An arginine projecting from a helix was the most distinctive residue of the site on NsrR, an HTH-type transcriptional regulator from Exiguobacterium. The binder was an antibody Fv, numbered sequentially along each chain. All structures and effects on binding described here came from computation, and none from experiment.

Target sequence: MRLKRATEHGLLTLLFLAHTSKSMTRRGEYVKTRDISLQCNISYEHLTKIISILGRAGLLRTRAGREGGVQLLPLSHTVRVGDVVALFERPLFPGTRYQVCALDQLLDVALISFFNTLNQVTIKQLADDLPPHFFLDIS

Starting design: VH: EVQLVESGGGLVQPGGSLRLSCAASGFTYDDYYMHWVRQAPGKGLEWVAVVYSDGSITNYADSVKGRFTISADTSKNTAYLQMNSLRAEDTAVYYCSRPVLEGGELKEYWGQGTLVTVSS VL: DIQMTQSPSSLSASVGDRVTITCRASQDIEDFLAWYQQKPGKAPKLLIYSADILASGVPSRFSGSRSGTDFTLTISSLQPEDFATYYCQQYSLESPSATFGQGTKVEIK

Backbone model:
Amino acid sequence: MRLKRATEHGLLTLLFLAHTSKSMTRRGEYVKTRDISLQCNISYEHLTKIISILGRAGLLRTRAGREGGVQLLPLSHTVRVGDVVALFERPLFPGTRYQVCALDQLLDVALISFFNTLNQVTIKQLADDLPPHFFLDIS
Amino acid sequence: EVQLVESGGGLVQPGGSLRLSCAASGFTYDDYYMHWVRQAPGKGLEWVAVVYSDGSITNYADSVKGRFTISADTSKNTAYLQMNSLRAEDTAVYYCSRPVLEGGELKEYWGQGTLVTVSS
Amino acid sequence: DIQMTQSPSSLSASVGDRVTITCRASQDIEDFLAWYQQKPGKAPKLLIYSADILASGVPSRFSGSRSGTDFTLTISSLQPEDFATYYCQQYSLESPSATFGQGTKVEIK
Repeated sequence: MRLKRATEHGLLTLLFLAHTSKSMTRRGEYVKTRDISLQCNISYEHLTKIISILGRAGLLRTRAGREGGVQLLPLSHTVRVGDVVALFERPLFPGTRYQVCALDQLLDVALISFFNTLNQVTIKQLADDLPPHFFLDIS
Repeated sequence: EVQLVESGGGLVQPGGSLRLSCAASGFTYDDYYMHWVRQAPGKGLEWVAVVYSDGSITNYADSVKGRFTISADTSKNTAYLQMNSLRAEDTAVYYCSRPVLEGGELKEYWGQGTLVTVSS
Repeated sequence: DIQMTQSPSSLSASVGDRVTITCRASQDIEDFLAWYQQKPGKAPKLLIYSADILASGVPSRFSGSRSGTDFTLTISSLQPEDFATYYCQQYSLESPSATFGQGTKVEIK
């Protein structure tokens, strides 16, 4: 199974931010949007779109200017993987309809099971389990 | 069923105080943002304040800074808006709102609103 | 602070019409814009976030777009249930917060 590129970028953005917050000597600092773009291999334009979606979900905030960037908000410490995936995989969940009631019901059950599996893990837990050097050093 | 219910509105004189409550029920998670949004009669929406459930994040509109205090009590599933030094221009219906990311959907729950009237 | 200027303040339209509402931000807010619908006596309902993403359950006749600091809400074929007041809102650009436009009332012609 291959997720949409936006889903992969959304997950990578959150994982990078969670990873960086552990490595920084001053937690709560903003991460430059350029650094996220480079580390996650996401164009600036695509990244700003992803950030606006994650911002609406309450997971991060931005600040303009040279000392600005992107910062995780407390909700990101408990957000689950499946909820982030589903946020970007719409309209696959919910609202997918094929005009065949029995097929639609079966697909609804399968989608619920898929996201329930992903929701056994938080973004923070996934970030904590990343291999050393999964992201390049920020220097 | 998910529900937000505001209470504590009423008539108060200028300079007075009121405390609004926003009681929540039926929500799955205890980690949330809660907003207060007000609407003066016949006017548009005005955002007032936000709190994160553990109290670590608060923010206020400039029009209410220093006079209003927002808080949350997760043990009671209730958010509060303490309104001091009330002015005539604070007269409005006050809504509480909770954005929720649940099941991968961005949903917003709103209460029914509670009317605050500041009048001599 | 960021100011959101909506136009028009009101408009009259018939069922089936294409309706366009605009909102201009006083500075660059990227895609940090939402649209709300409010009917008399009711709480607002989120229609669109991130400038062009439909909220869950919102009909496909609604769409949003951005050009620089100008944002547009379009209803491609107005339905009877769409007569309401519409607000734009900037969100979370610098901290958890919001700023609403002054609203656009869509009325029956």

That arginine, target Arg56, began in a salt bridge with heavy Glu108, surrounded by heavy Leu106 and light Tyr36, Tyr49, Gln89 and Tyr91. Light Asp31 and Asp52 paired with target Lys49, while heavy-chain loops covered target Pro74, Leu75 and Leu87. The starting design served as the first lead.

Round 1 tested light Leu93Gly in CDR-L3, where the leucine's backbone hydrogen-bonded to target Thr62. Predicted affinity fell sharply, and the complex could not be modelled with confidence. Glycine keeps the backbone groups but adds flexibility, so the leucine side chain may have helped hold the loop against the target's strand.

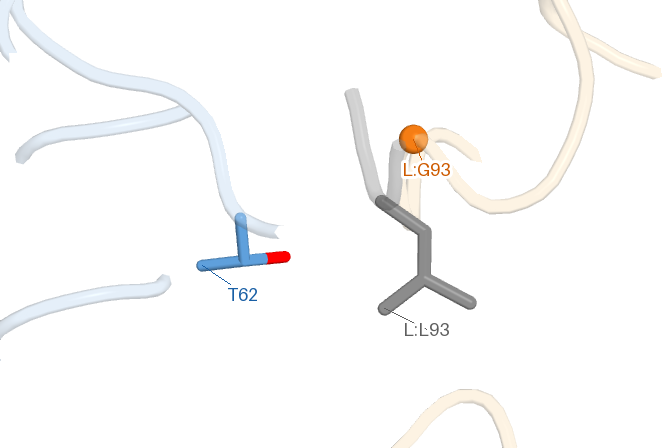
Light Leu93Gly, overlaid on the lead's pose near target Thr62, with the old side chain gray, the new residue orange and the target blue. These views use one predicted model apiece and draw its polar contacts as dashes; only those that persist from model to model count as bonds in the text.

Round 2 made light Phe32Tyr in CDR-L1, changing a ring that lay against target Ile51, Ser52 and Thr62. Predicted affinity rose, and the variant became the current lead. The tyrosine touched only Ser52, so its own contacts did not explain the gain. The pose may have shifted, since heavy Tyr29 now reached target Leu75, Val79 and Arg80 while some other heavy-chain packing disappeared.

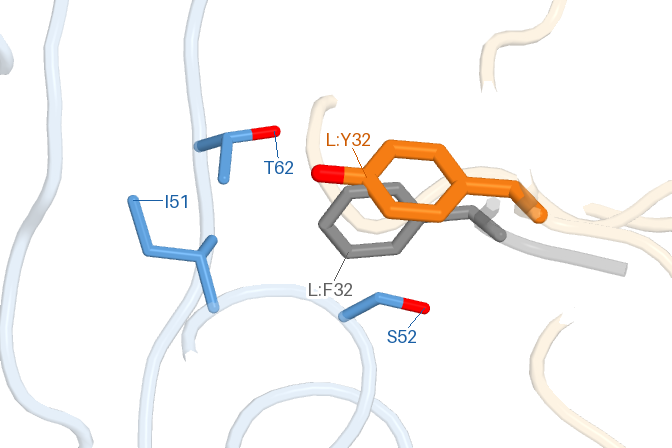
Light Phe32Tyr beside target Ile51, Ser52 and Thr62.

In round 3, heavy Tyr52Met replaced a CDR-H2 residue that rested on target Leu73 and Pro74 and hydrogen-bonded to the Leu75 backbone. The edit raised predicted affinity and was carried forward. Methionine gave up the hydrogen bond but kept the packing, and heavy Tyr32 gained contact with Leu75. A flexible nonpolar side chain probably fitted this hydrophobic patch more easily.

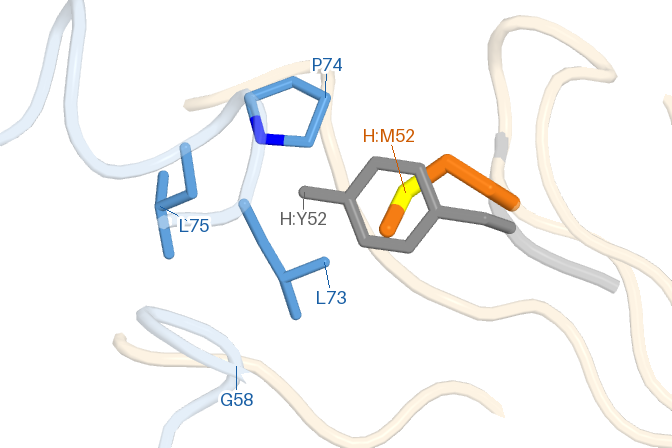
Heavy Tyr52Met with target Leu73, Pro74 and Leu75.

Light Gln89Lys, in round 4, altered a CDR-L3 glutamine that only grazed target Arg56 in the current lead. Predicted affinity dropped steeply, and no reliable pose emerged. A positive charge so near the arginine would probably have repelled it.

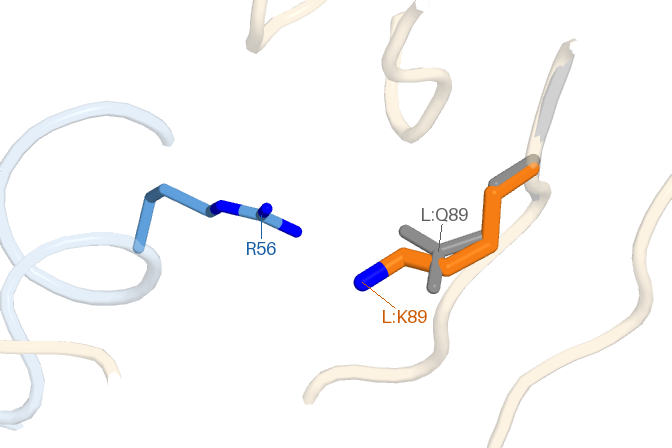
Light Gln89Lys, overlaid on the lead's pose near target Arg56.

Round 5 tried light Leu93Asn. By then the leucine lay against target Gly55 and Thr62 and shared a backbone hydrogen bond with Thr62. The result was a large fall in predicted affinity. Asparagine scarcely reached Thr62, and neighboring light Glu94 lost its hold on target Arg61 and Thr62. As with glycine, removing the nonpolar bulk seemed to loosen the loop from the strand.

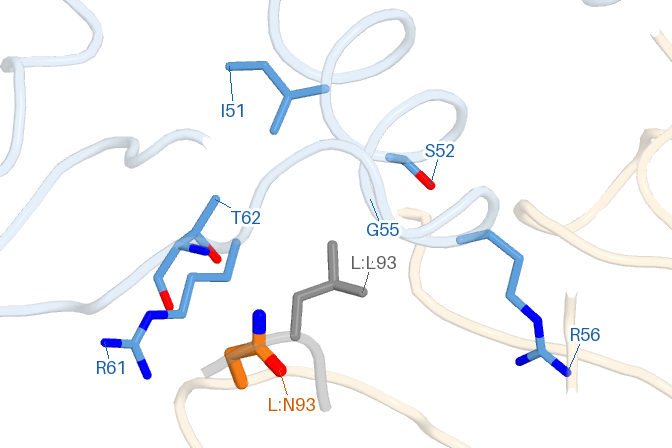
Light Leu93Asn with target Gly55, Arg61 and Thr62.

Round 6 brought heavy Tyr32Phe, at a CDR-H1 ring in contact with target Leu75. Predicted affinity held steady, and the edit was not kept. Phenylalanine made the same contact, suggesting that the hydroxyl contributed little.

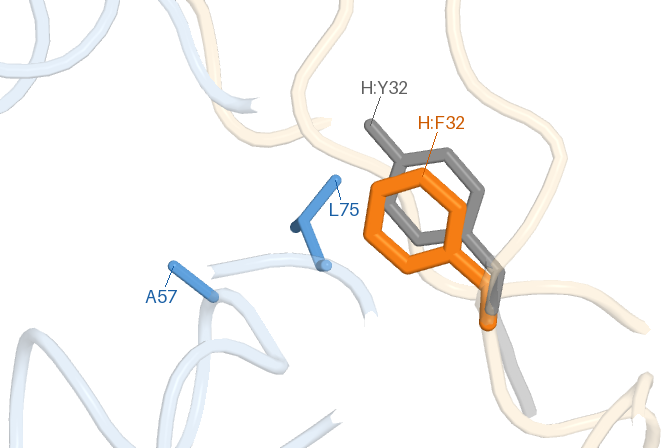
Heavy Tyr32Phe near target Ala57 and Leu75.

The edit in round 7 was light Tyr49Arg, at a framework tyrosine lying against target Arg56. Predicted affinity fell substantially. The new arginine still touched Arg56 and added a hydrogen bond to the backbone of target Leu87, but heavy-chain packing on target Leu73 and Leu75 thinned. Exchanging an aromatic neighbor of Arg56 for a like charge probably cost more than the bond returned.

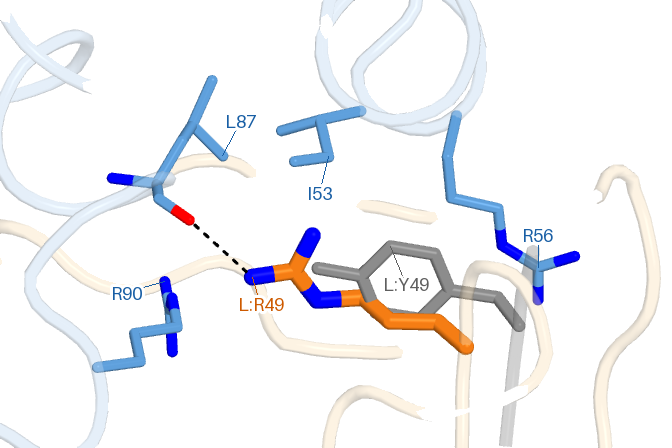
Light Tyr49Arg among target Ile53, Arg56, Leu87 and Arg90.

Round 8 introduced light Ser50Glu in CDR-L2. The serine hydrogen-bonded to target Ser52 and, through its backbone, to target Lys49. Predicted affinity plunged, leaving no trustworthy model of the complex. Although an acid might seem suited to the nearby lysine, the position probably lay too close to the helix to admit a longer side chain.

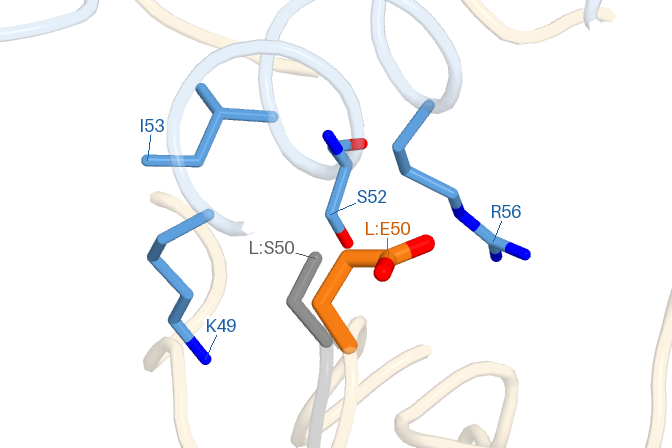
Light Ser50Glu, overlaid on the lead's pose near target Lys49, Ser52 and Arg56.

Round 9 combined heavy Glu105Ala with light Asp31Ser. The CDR-H3 glutamate had touched target Arg90, while the aspartate had formed a salt bridge with target Lys49 and a hydrogen bond with Ser52. Together the edits lowered predicted affinity greatly. The alanine touched target Phe93 instead, and the serine kept only a backbone hydrogen bond to Ser52. Removing acids from a basic surface was a plausible cause, though their shares could not be separated.

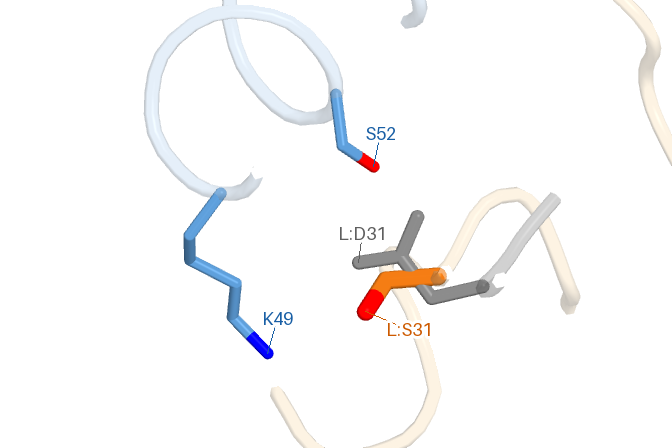
Light Asp31Ser with target Lys49 and Ser52.

In round 10, heavy Pro99Val accompanied heavy Glu105Ala. The proline, also in CDR-H3, had no consistent contact with the target, and the glutamate lay against target Arg90. Again predicted affinity fell a long way. Valine brushed target Arg56 and Ala57, and alanine made no lasting contact. The edit shared with round 9 cast suspicion on losing Glu105, but replacing the proline could also have reshaped the loop.

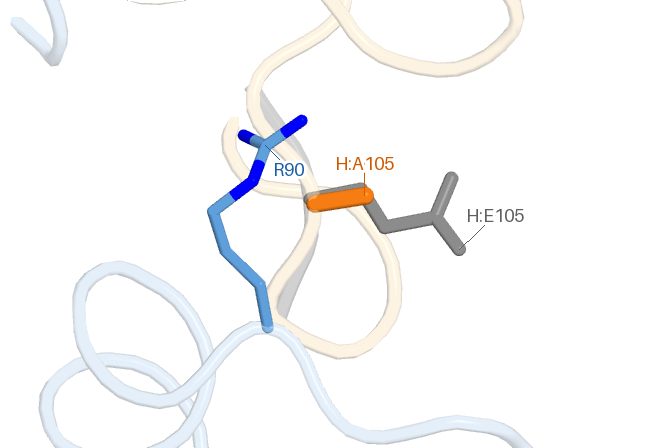
Heavy Glu105Ala near target Arg90.

Round 11 tested light Ala34Gly, at a CDR-L1 residue in marginal contact with target Arg56. The fall in predicted affinity was severe, and the binding pose became uncertain. So faint a contact did not explain it; the methyl group may have supported the pocket around the arginine.

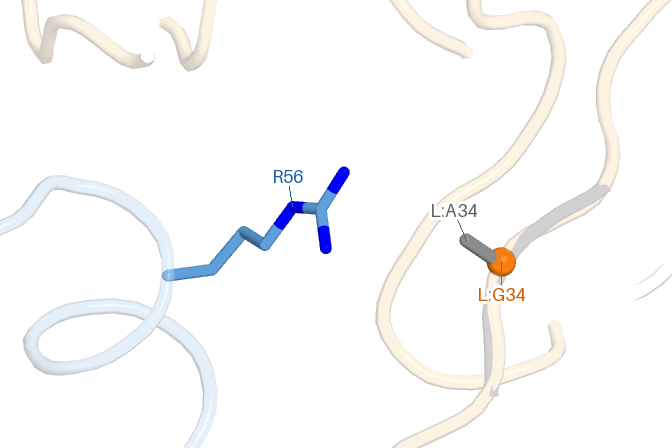
Light Ala34Gly, overlaid on the lead's pose near target Arg56.

Round 12 paired heavy Tyr29His with light Tyr49Phe. Heavy Tyr29, in CDR-H1, had stretched across target Leu75, Thr78, Val79, Arg80 and Asp83, hydrogen-bonding to Asp83 and the Arg80 backbone. Light Tyr49 had flanked target Arg56. Predicted affinity fell markedly. Phenylalanine retained Arg56 and reached target Ile53, whereas histidine made no stable contact. Losing Tyr29 was the likelier cause, although neither edit was tested alone.

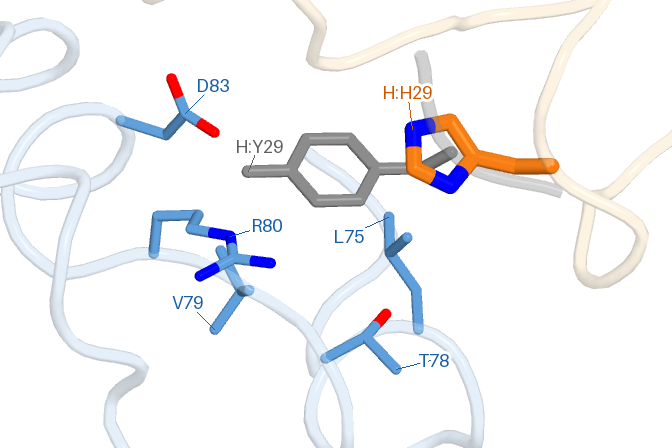
Heavy Tyr29His with target Leu75, Thr78, Val79, Arg80 and Asp83.

Round 13 made light Gln89Glu and light Pro96Tyr, at CDR-L3 residues that only skimmed target Arg56 and Arg61, respectively. Predicted affinity rose, and both edits entered the current lead. The glutamate formed a salt bridge with Arg56, supplying the charge opposite to that tried in round 4. The tyrosine lay against target Arg61 and Leu73 and hydrogen-bonded to the backbones of Gly55 and Leu60. Either or both could have produced the gain.

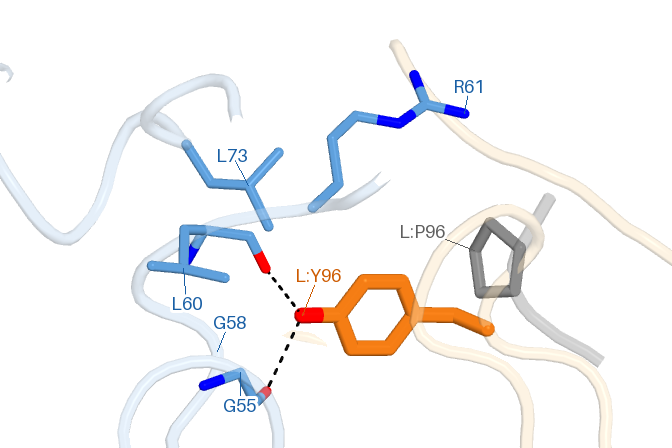
Light Pro96Tyr among target Gly55, Leu60, Arg61 and Leu73.

Light Tyr32Val and light Ser50Tyr came together in round 14. The tyrosine had rested on target Ser52, and the serine had hydrogen-bonded to target Lys49 and Ser52. Predicted affinity fell heavily, with no dependable pose to inspect. Crowding at light position 50 would fit round 8, but the valine could not be excluded as a cause.

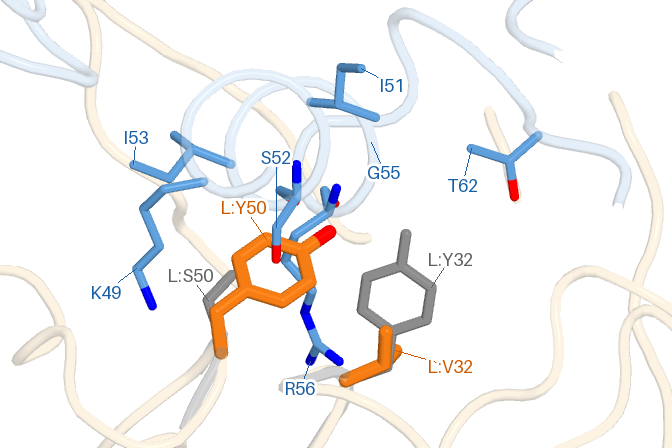
Light Tyr32Val and Ser50Tyr, overlaid on the lead's pose near target Lys49, Ser52 and Thr62.

Round 15 examined heavy Thr28Glu, at a CDR-H1 threonine just within reach of target Arg80. Predicted affinity was essentially unchanged, so the current lead stood. The glutamate made a salt bridge with Arg80 but also approached target Asp83, and the attraction and repulsion may have cancelled.

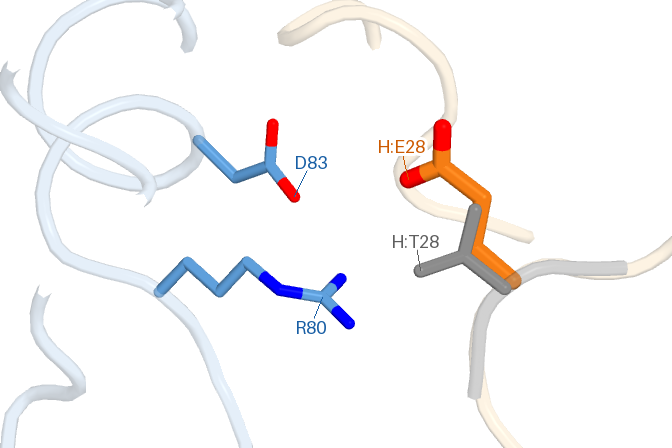
Heavy Thr28Glu with target Arg80 and Asp83.

In round 16, light Tyr32Ser removed the ring that lay on target Ser52. No clear change in predicted affinity followed, and the edit was set aside. Serine made no persistent contact, implying that the ring's packing mattered little in this lead.

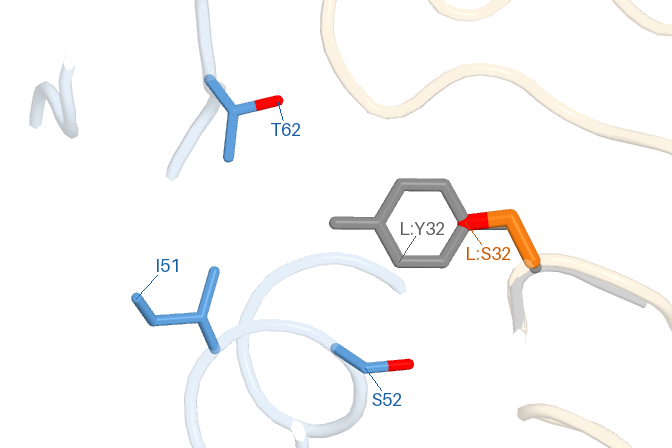
Light Tyr32Ser near target Ile51, Ser52 and Thr62.

Round 17 tried light Tyr32Trp, enlarging the same ring over target Ser52. Predicted affinity stayed level, and the tyrosine was retained. Tryptophan only brushed target Ser52 and Thr62. With small and large residues both tolerated, the position appeared peripheral, which also pointed toward Ser50Tyr as the likelier problem in round 14.

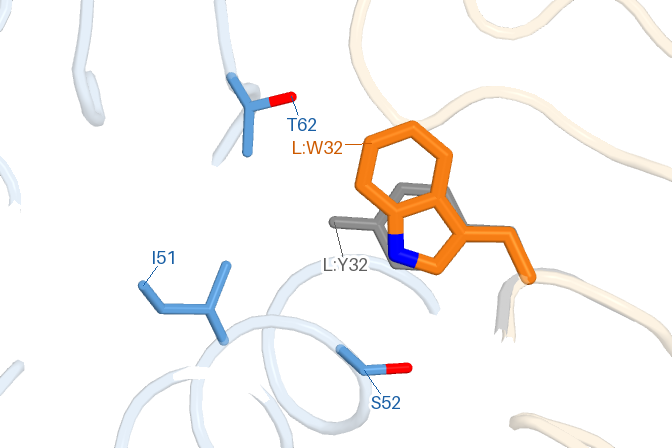
Light Tyr32Trp near target Ile51, Ser52 and Thr62.

The best design was the lead from round 13, carrying heavy Tyr52Met and light Phe32Tyr, Gln89Glu and Pro96Tyr. Its predicted affinity was far above that of the starting design, and its interface was modelled with confidence.

Final design: VH: EVQLVESGGGLVQPGGSLRLSCAASGFTYDDYYMHWVRQAPGKGLEWVAVVMSDGSITNYADSVKGRFTISADTSKNTAYLQMNSLRAEDTAVYYCSRPVLEGGELKEYWGQGTLVTVSS VL: DIQMTQSPSSLSASVGDRVTITCRASQDIEDYLAWYQQKPGKAPKLLIYSADILASGVPSRFSGSRSGTDFTLTISSLQPEDFATYYCEQYSLESYSATFGQGTKVEIK

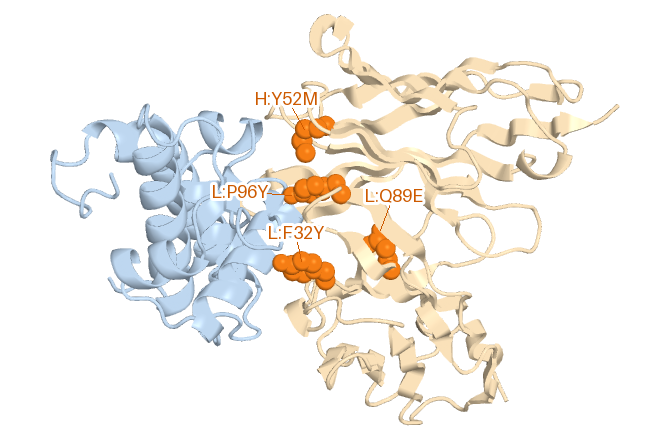
The final complex, with the target pale blue, the binder pale orange and the side chains that differ from the start as orange spheres.

The predictions favored a binder that enclosed target Arg56 with acids, at heavy 108 and light 89, and with aromatic rings, at light 36, 49 and 91, while keeping alanine at light 34. The best design also faced target Lys49 with aspartates at light 31 and 52, and target Arg90 with glutamate at heavy 105. Along the target's strand, the models favored leucine at light 93 and, together with Glu89, tyrosine at light 96. The surface from target Leu73 to Asp83 suited flexible, nonpolar methionine at heavy 52 and apparently a far-reaching tyrosine at heavy 29. Light 32 accepted a range of sizes, whereas light 50 seemed to need a small hydrogen-bonding residue. The predictions argued against positive charge beside Arg56, bulk at light 50, glycine at light 34 or 93, and combinations of edits that stripped acids from this basic face.